# A nanobody against the helix and strand edge of Spirosoma TonB

An isoleucine on a helix of the target stood out at this site, with the nanobody's CDR3 side chains gathered around it. The target was the energy transducer TonB from Spirosoma, possibly a single domain of it. All structures and binding outcomes described here were computed, not measured.

Target sequence: MANRNPEFPGGIDALLAYVDQHSTYPIEAAQAAITGKVFISFIVSKTGDVTNVSVLQGLGYGCDEEAVRLVREMPRWIPGKQNDEYVNVKYTLPVSFGTGN

Starting nanobody (VHH): QVQLVETGGGLVQAGGSLRLSCAASGRTAFIIIMAWFRQAPGTEREFVALIKDDGSTKYADSVKGRFVISRDNDKNMAYLQMNSLKSEDTAIYYCGASVLLPDGDNVSEPDYDYWGQGTQVTVSS

Residues are numbered sequentially along each chain, not by an antibody scheme. In the starting model, CDR3 covered that isoleucine, target I12, and formed backbone hydrogen bonds with target strand residues K90 and T92. CDR1 reached from target helix residues L16, V19 and D20 across to target K37 and N101. Each trial was made from, and compared with, the best design so far, called the parent.

## The helix face and the CDR1 rim

In trial 1, D113N in CDR3 was computed to be favorable and became the parent. Both aspartate and asparagine rested against target I12, and binder L100 gained a contact with target L93. Asparagine has nearly the same shape without the charge, so it may have been easier to accommodate beside a hydrophobic side chain.

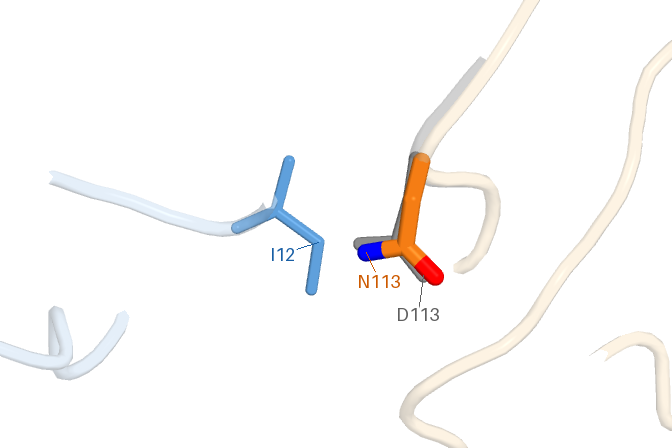
D113N beside target I12, with the old side chain in gray, the new one in orange and the target in blue. Throughout, dashed lines are the polar contacts of just the one model drawn; the text goes by what most predictions agree on, which may be fewer bonds.

A29S in CDR1, trial 2, was computed to be neutral and was not kept. The hydrogen bond from the binder backbone to target K37 survived, while alanine's contact with target N101 disappeared. A bond made by the backbone needs no particular side chain, which may explain the tolerance.

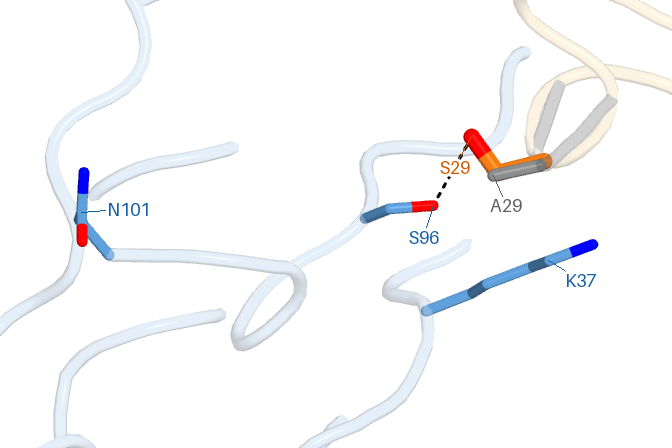
A29S with target K37, S96 and N101.

Trial 3 made F30Q in CDR1, which was computed to be unfavorable and was dropped. Phenylalanine had lain across target L16, V19 and D20, whereas glutamine touched only L16. A flexible polar side chain probably covered this largely hydrophobic stretch of helix less well than a broad aromatic ring.

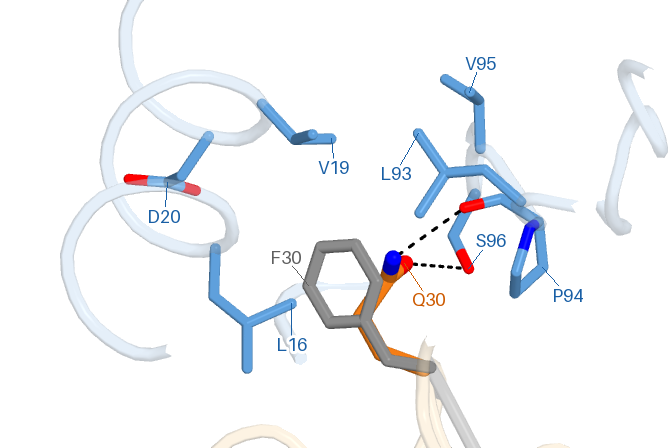
F30Q among target L16, V19, D20 and the strand from L93 to S96.

With A29L in trial 4, the prediction was essentially unchanged, and the parent stayed. Leucine kept the backbone bond to target K37 and touched target T99 in place of N101. The larger side chain apparently had room, but it only traded one peripheral contact for another.

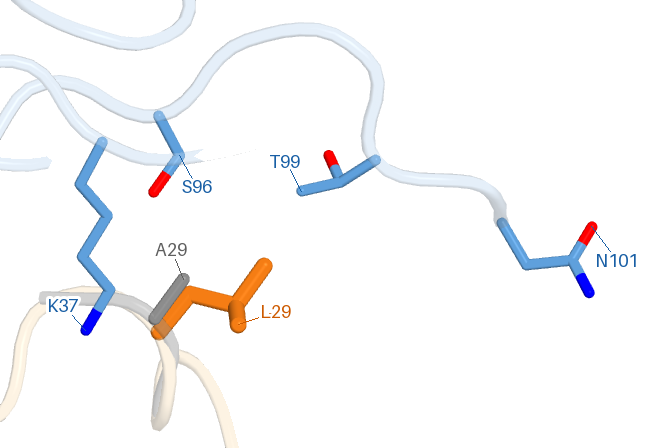
A29L with target K37, S96, T99 and N101.

Trial 5 combined A29S with D103E in CDR3, and the pair was computed to be favorable. Both substitutions were carried forward. Binder S29 retained the contacts with target K37 and N101 and added a hydrogen bond to the N101 backbone. Binder E103, like the aspartate before it, lay against target K90 and paired with its backbone.

Since A29S alone had been neutral, the gain presumably came from D103E or from the combination. The longer glutamate might place its charge better near the lysine, but no new salt bridge appeared, and D103E was never tested alone.

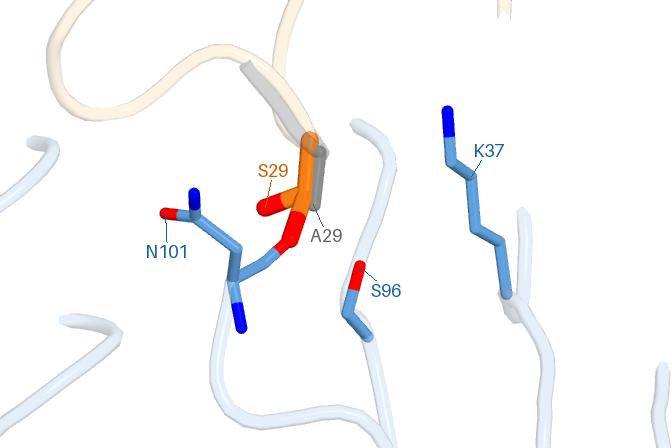
A29S, one of the paired substitutions, with target K37, S96 and N101.

## The strand edge and the margins of the site

P102M in CDR3 was computed to make little difference in trial 6 and was not adopted. Proline had touched target Y91, and methionine also reached target N5 and V89, while binder D111 gained a hydrogen bond to N5. At the helix, however, binder Q1 lost its packing against target D13, as did binder Y114 against target L16. These gains and losses may have cancelled.

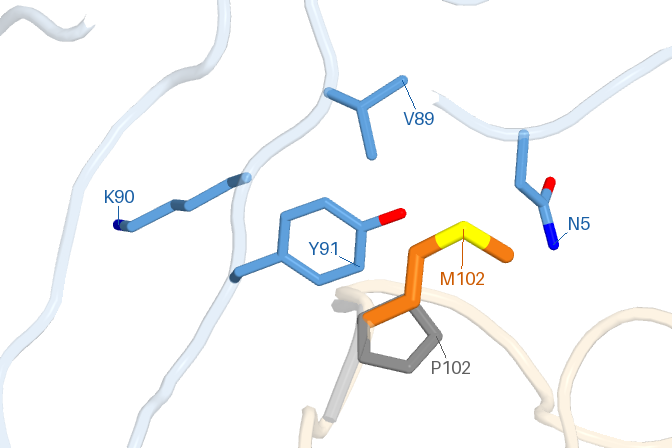
P102M with target N5, V89, K90 and Y91.

Trial 7, I32L in CDR1, was computed to be unfavorable, so isoleucine remained. The side chain kept its contact with target P94 but exchanged target T92 for F39. The two residues are alike in size and hydrophobicity, which suggests that shape mattered: isoleucine branches closer to the backbone and may have fitted the strand surface better.

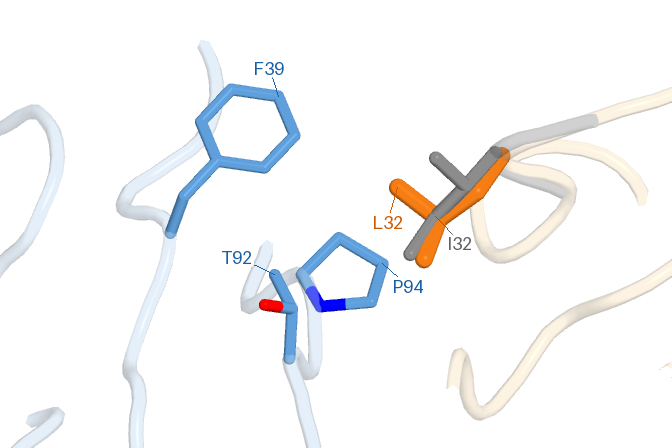
I32L with target F39, T92 and P94.

The computed effect of P110S in CDR3, trial 8, was neutral, and the parent was retained. Proline had only grazed target N5, whereas serine made a backbone hydrogen bond to it. Elsewhere, binder S29 lost its bond to the backbone of target N101. An exposed hydrogen bond competes with water, so the new one may have been worth little.

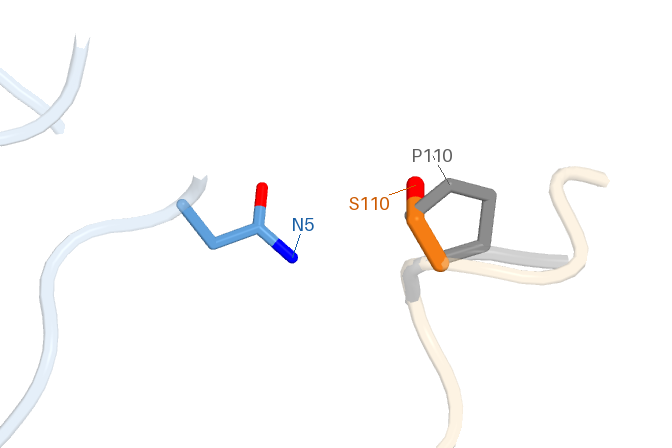
P110S beside target N5.

In trial 9, T28S in CDR1 was computed to be unfavorable and was set aside. Threonine had made marginal contact with target N101, serine had no lasting contact, and the bond from binder S29 to the N101 backbone was lost. That bond had also gone in trial 8 without a net penalty, so the contacts did not clearly explain the result. Threonine's branched side chain may have helped to shape the loop.

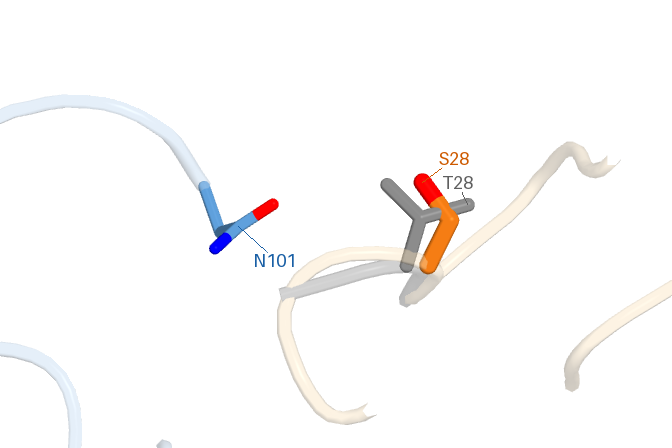
T28S near target N101.

Trial 10 paired E103L with N113I, a combination computed to be strongly unfavorable, and neither was kept. Binder L103 preserved the backbone bond and the packing with target K90, although it removed a negative charge beside that lysine. Binder I113 only brushed target I12, and binder L100 lost its own contact with I12. A new hydrogen bond joined binder Y112 to the backbone of target P6. Either the lost charge or the looser packing around I12 could have contributed, and this trial could not separate them.

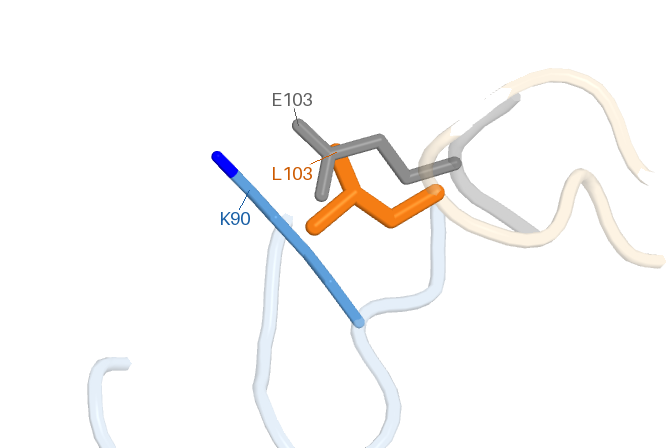
E103L, one of the paired substitutions, beside target K90.

L101P in CDR3, trial 11, was computed to be strongly unfavorable and was discarded. Leucine had formed a backbone-to-backbone hydrogen bond with target T92, while proline made only a glancing contact with target Y91. Binder V99 and Y114 also lost contact with target L16, and binder S29 lost its bond to target N101, although binder D111 gained one to target N5. Proline has no amide hydrogen and restricts the backbone, so it probably broke the strand pairing and unsettled the loop around it.

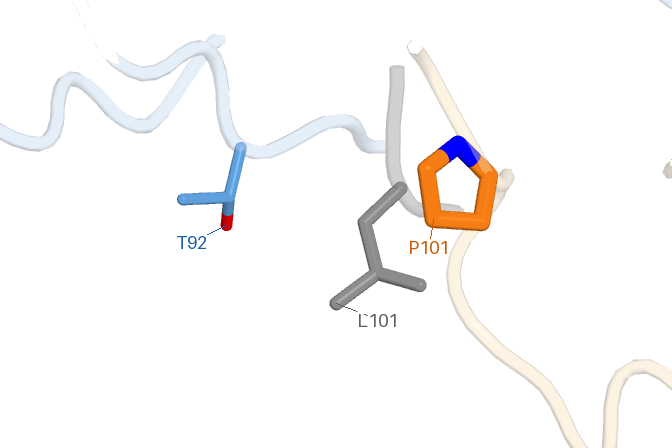
L101P beside target T92.

## The helix flanks and the surrounding loops

Trial 12 introduced N113H, which was computed to be unfavorable, leaving the parent in place. Histidine touched target I12 just as asparagine had, so the contacts offered no explanation. Its ring may have been too bulky for a position that accommodated a small amide.

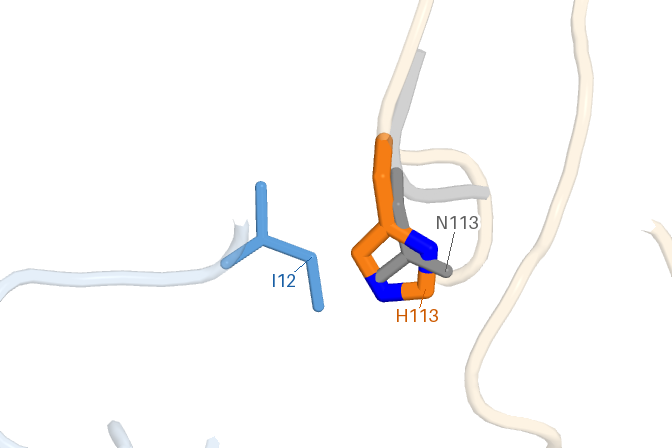
N113H beside target I12.

For R27N in CDR1, trial 13, the computed outcome was about level with the parent, and arginine stayed. Arginine had formed a salt bridge with target D20 and touched target N101. Asparagine instead hydrogen-bonded to D20 and lay against target L16. The salt bridge therefore seemed replaceable, at least by a polar side chain that still engaged the same aspartate.

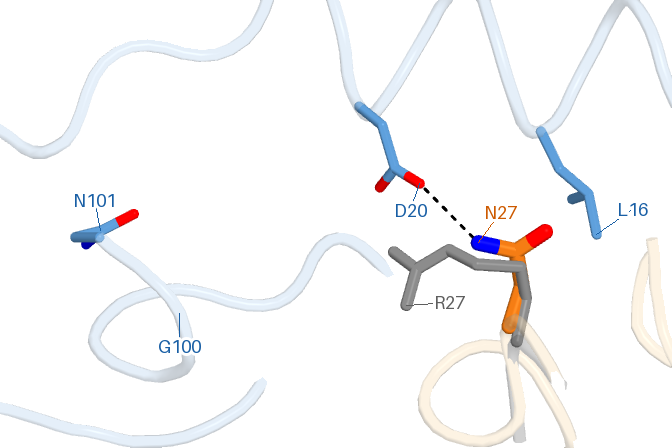
R27N with target L16, D20, G100 and N101.

N113I alone, in trial 14, was computed to be strongly unfavorable and was rejected. Contact with target I12 persisted. Binder L101 gained packing against target T92 and binder E109 a backbone bond to target N5, while binder Q1 lost packing against target D13. These shifts did not account for so large a penalty.

The result did show that N113I could do major predicted harm without E103L, leaving the cost of that substitution unknown. Asparagine adopts backbone conformations that isoleucine disfavors, so the needs of the loop may have outweighed any benefit of a hydrophobic partner for target I12.

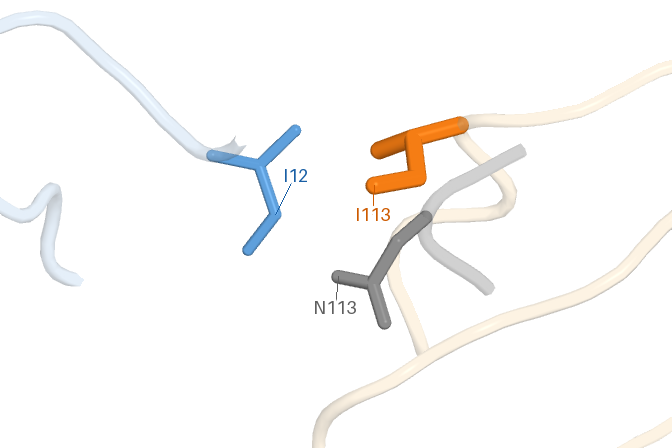
N113I beside target I12.

Together, S29G and N113R were computed to be strongly unfavorable in trial 15, and the parent stood. Binder G29 kept the backbone bond to target K37 but lost both the hydrogen bond and the packing with target N101. Binder R113 still touched target I12, while binder Q1 and Y114 lost packing against target D13 and L16, respectively. A long, charged residue faring poorly at binder position 113 would fit the earlier trials, but glycine could also have loosened CDR1, and neither substitution was tested alone.

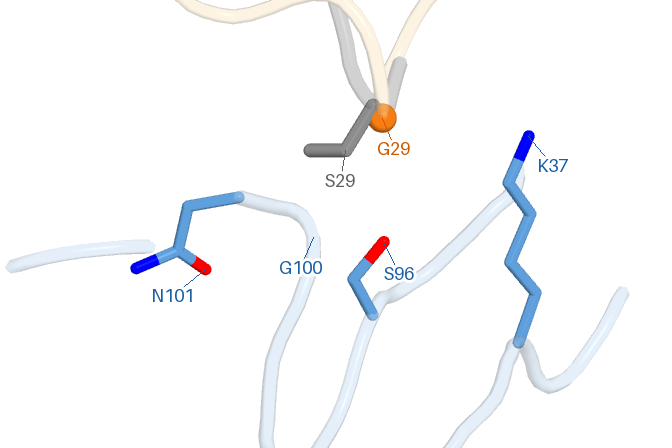
S29G, one of the paired substitutions, with target K37, S96, G100 and N101.

Trial 16, P110N, was computed to be neutral and was not carried forward. As with serine at this position, a faint contact with target N5 became a backbone hydrogen bond, and binder S29 lost its bond to target N101. The matching results suggested that this margin accepted proline and small polar residues about equally.

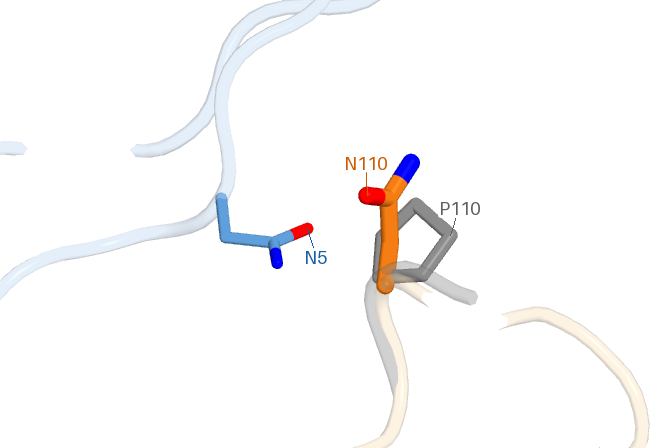
P110N beside target N5.

In trial 17, S98I in CDR3 was computed to be favorable and was kept. Neither serine nor isoleucine made sustained contact with the target, and the contact gained lay elsewhere, between binder R27 and target A17. The effect was therefore probably indirect. Isoleucine may have improved packing within the nanobody or steadied the extended stretch leading to binder V99 and L100, but the contacts did not establish this.

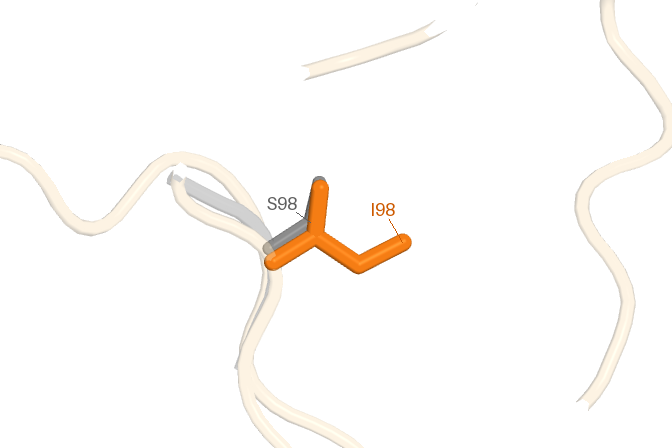
S98I, with no target residue close enough to be drawn.

## The whole interface

The best design came from trial 17 and carried A29S, S98I, D103E and D113N. It was computed to be far more favorable than the starting nanobody, and its interface was predicted with confidence.

Final nanobody: QVQLVETGGGLVQAGGSLRLSCAASGRTSFIIIMAWFRQAPGTEREFVALIKDDGSTKYADSVKGRFVISRDNDKNMAYLQMNSLKSEDTAIYYCGAIVLLPEGDNVSEPDYNYWGQGTQVTVSS

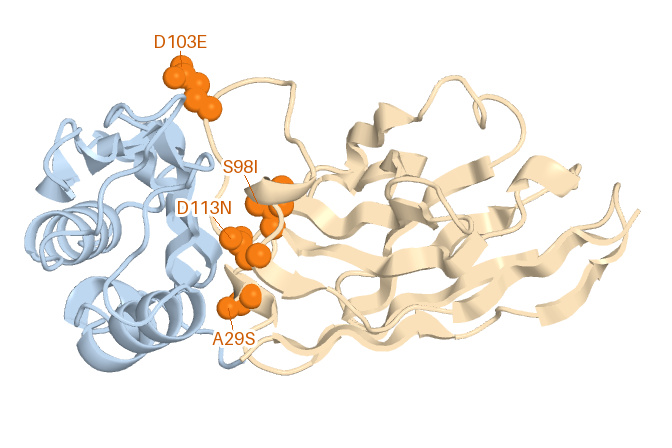
The final complex, with the target in pale blue, the binder in pale orange and the side chains that differ from the start as orange spheres.

The predictions favored a binder that combined hydrophobic cover of the target helix with backbone pairing along the strand. In the final model, binder L100 sat among target I12, L15, F42, W77, Y91 and L93, and binder V99 and Y114 covered target I12 and L16, although none of these binder positions was varied. In CDR1, the aromatic F30 was preferred to glutamine against the helix, and the beta-branched I32 to leucine against the strand. Binder L101 and E103 supplied the backbone bonds to target T92 and K90, with glutamate favored in combination with binder S29.

Around that core, the predictions favored a small, uncharged amide at binder position 113, isoleucine at 98 and threonine at 28, the last two despite having little or no target contact. Binder positions 27, 29, 102 and 110 tolerated the single substitutions tried, and new contacts there brought no predicted gain by themselves. The changes to avoid in the binder were proline at 101 and isoleucine at 113 above all, followed by other bulky or charged residues at 113 and the loss of hydrophobic cover at 30.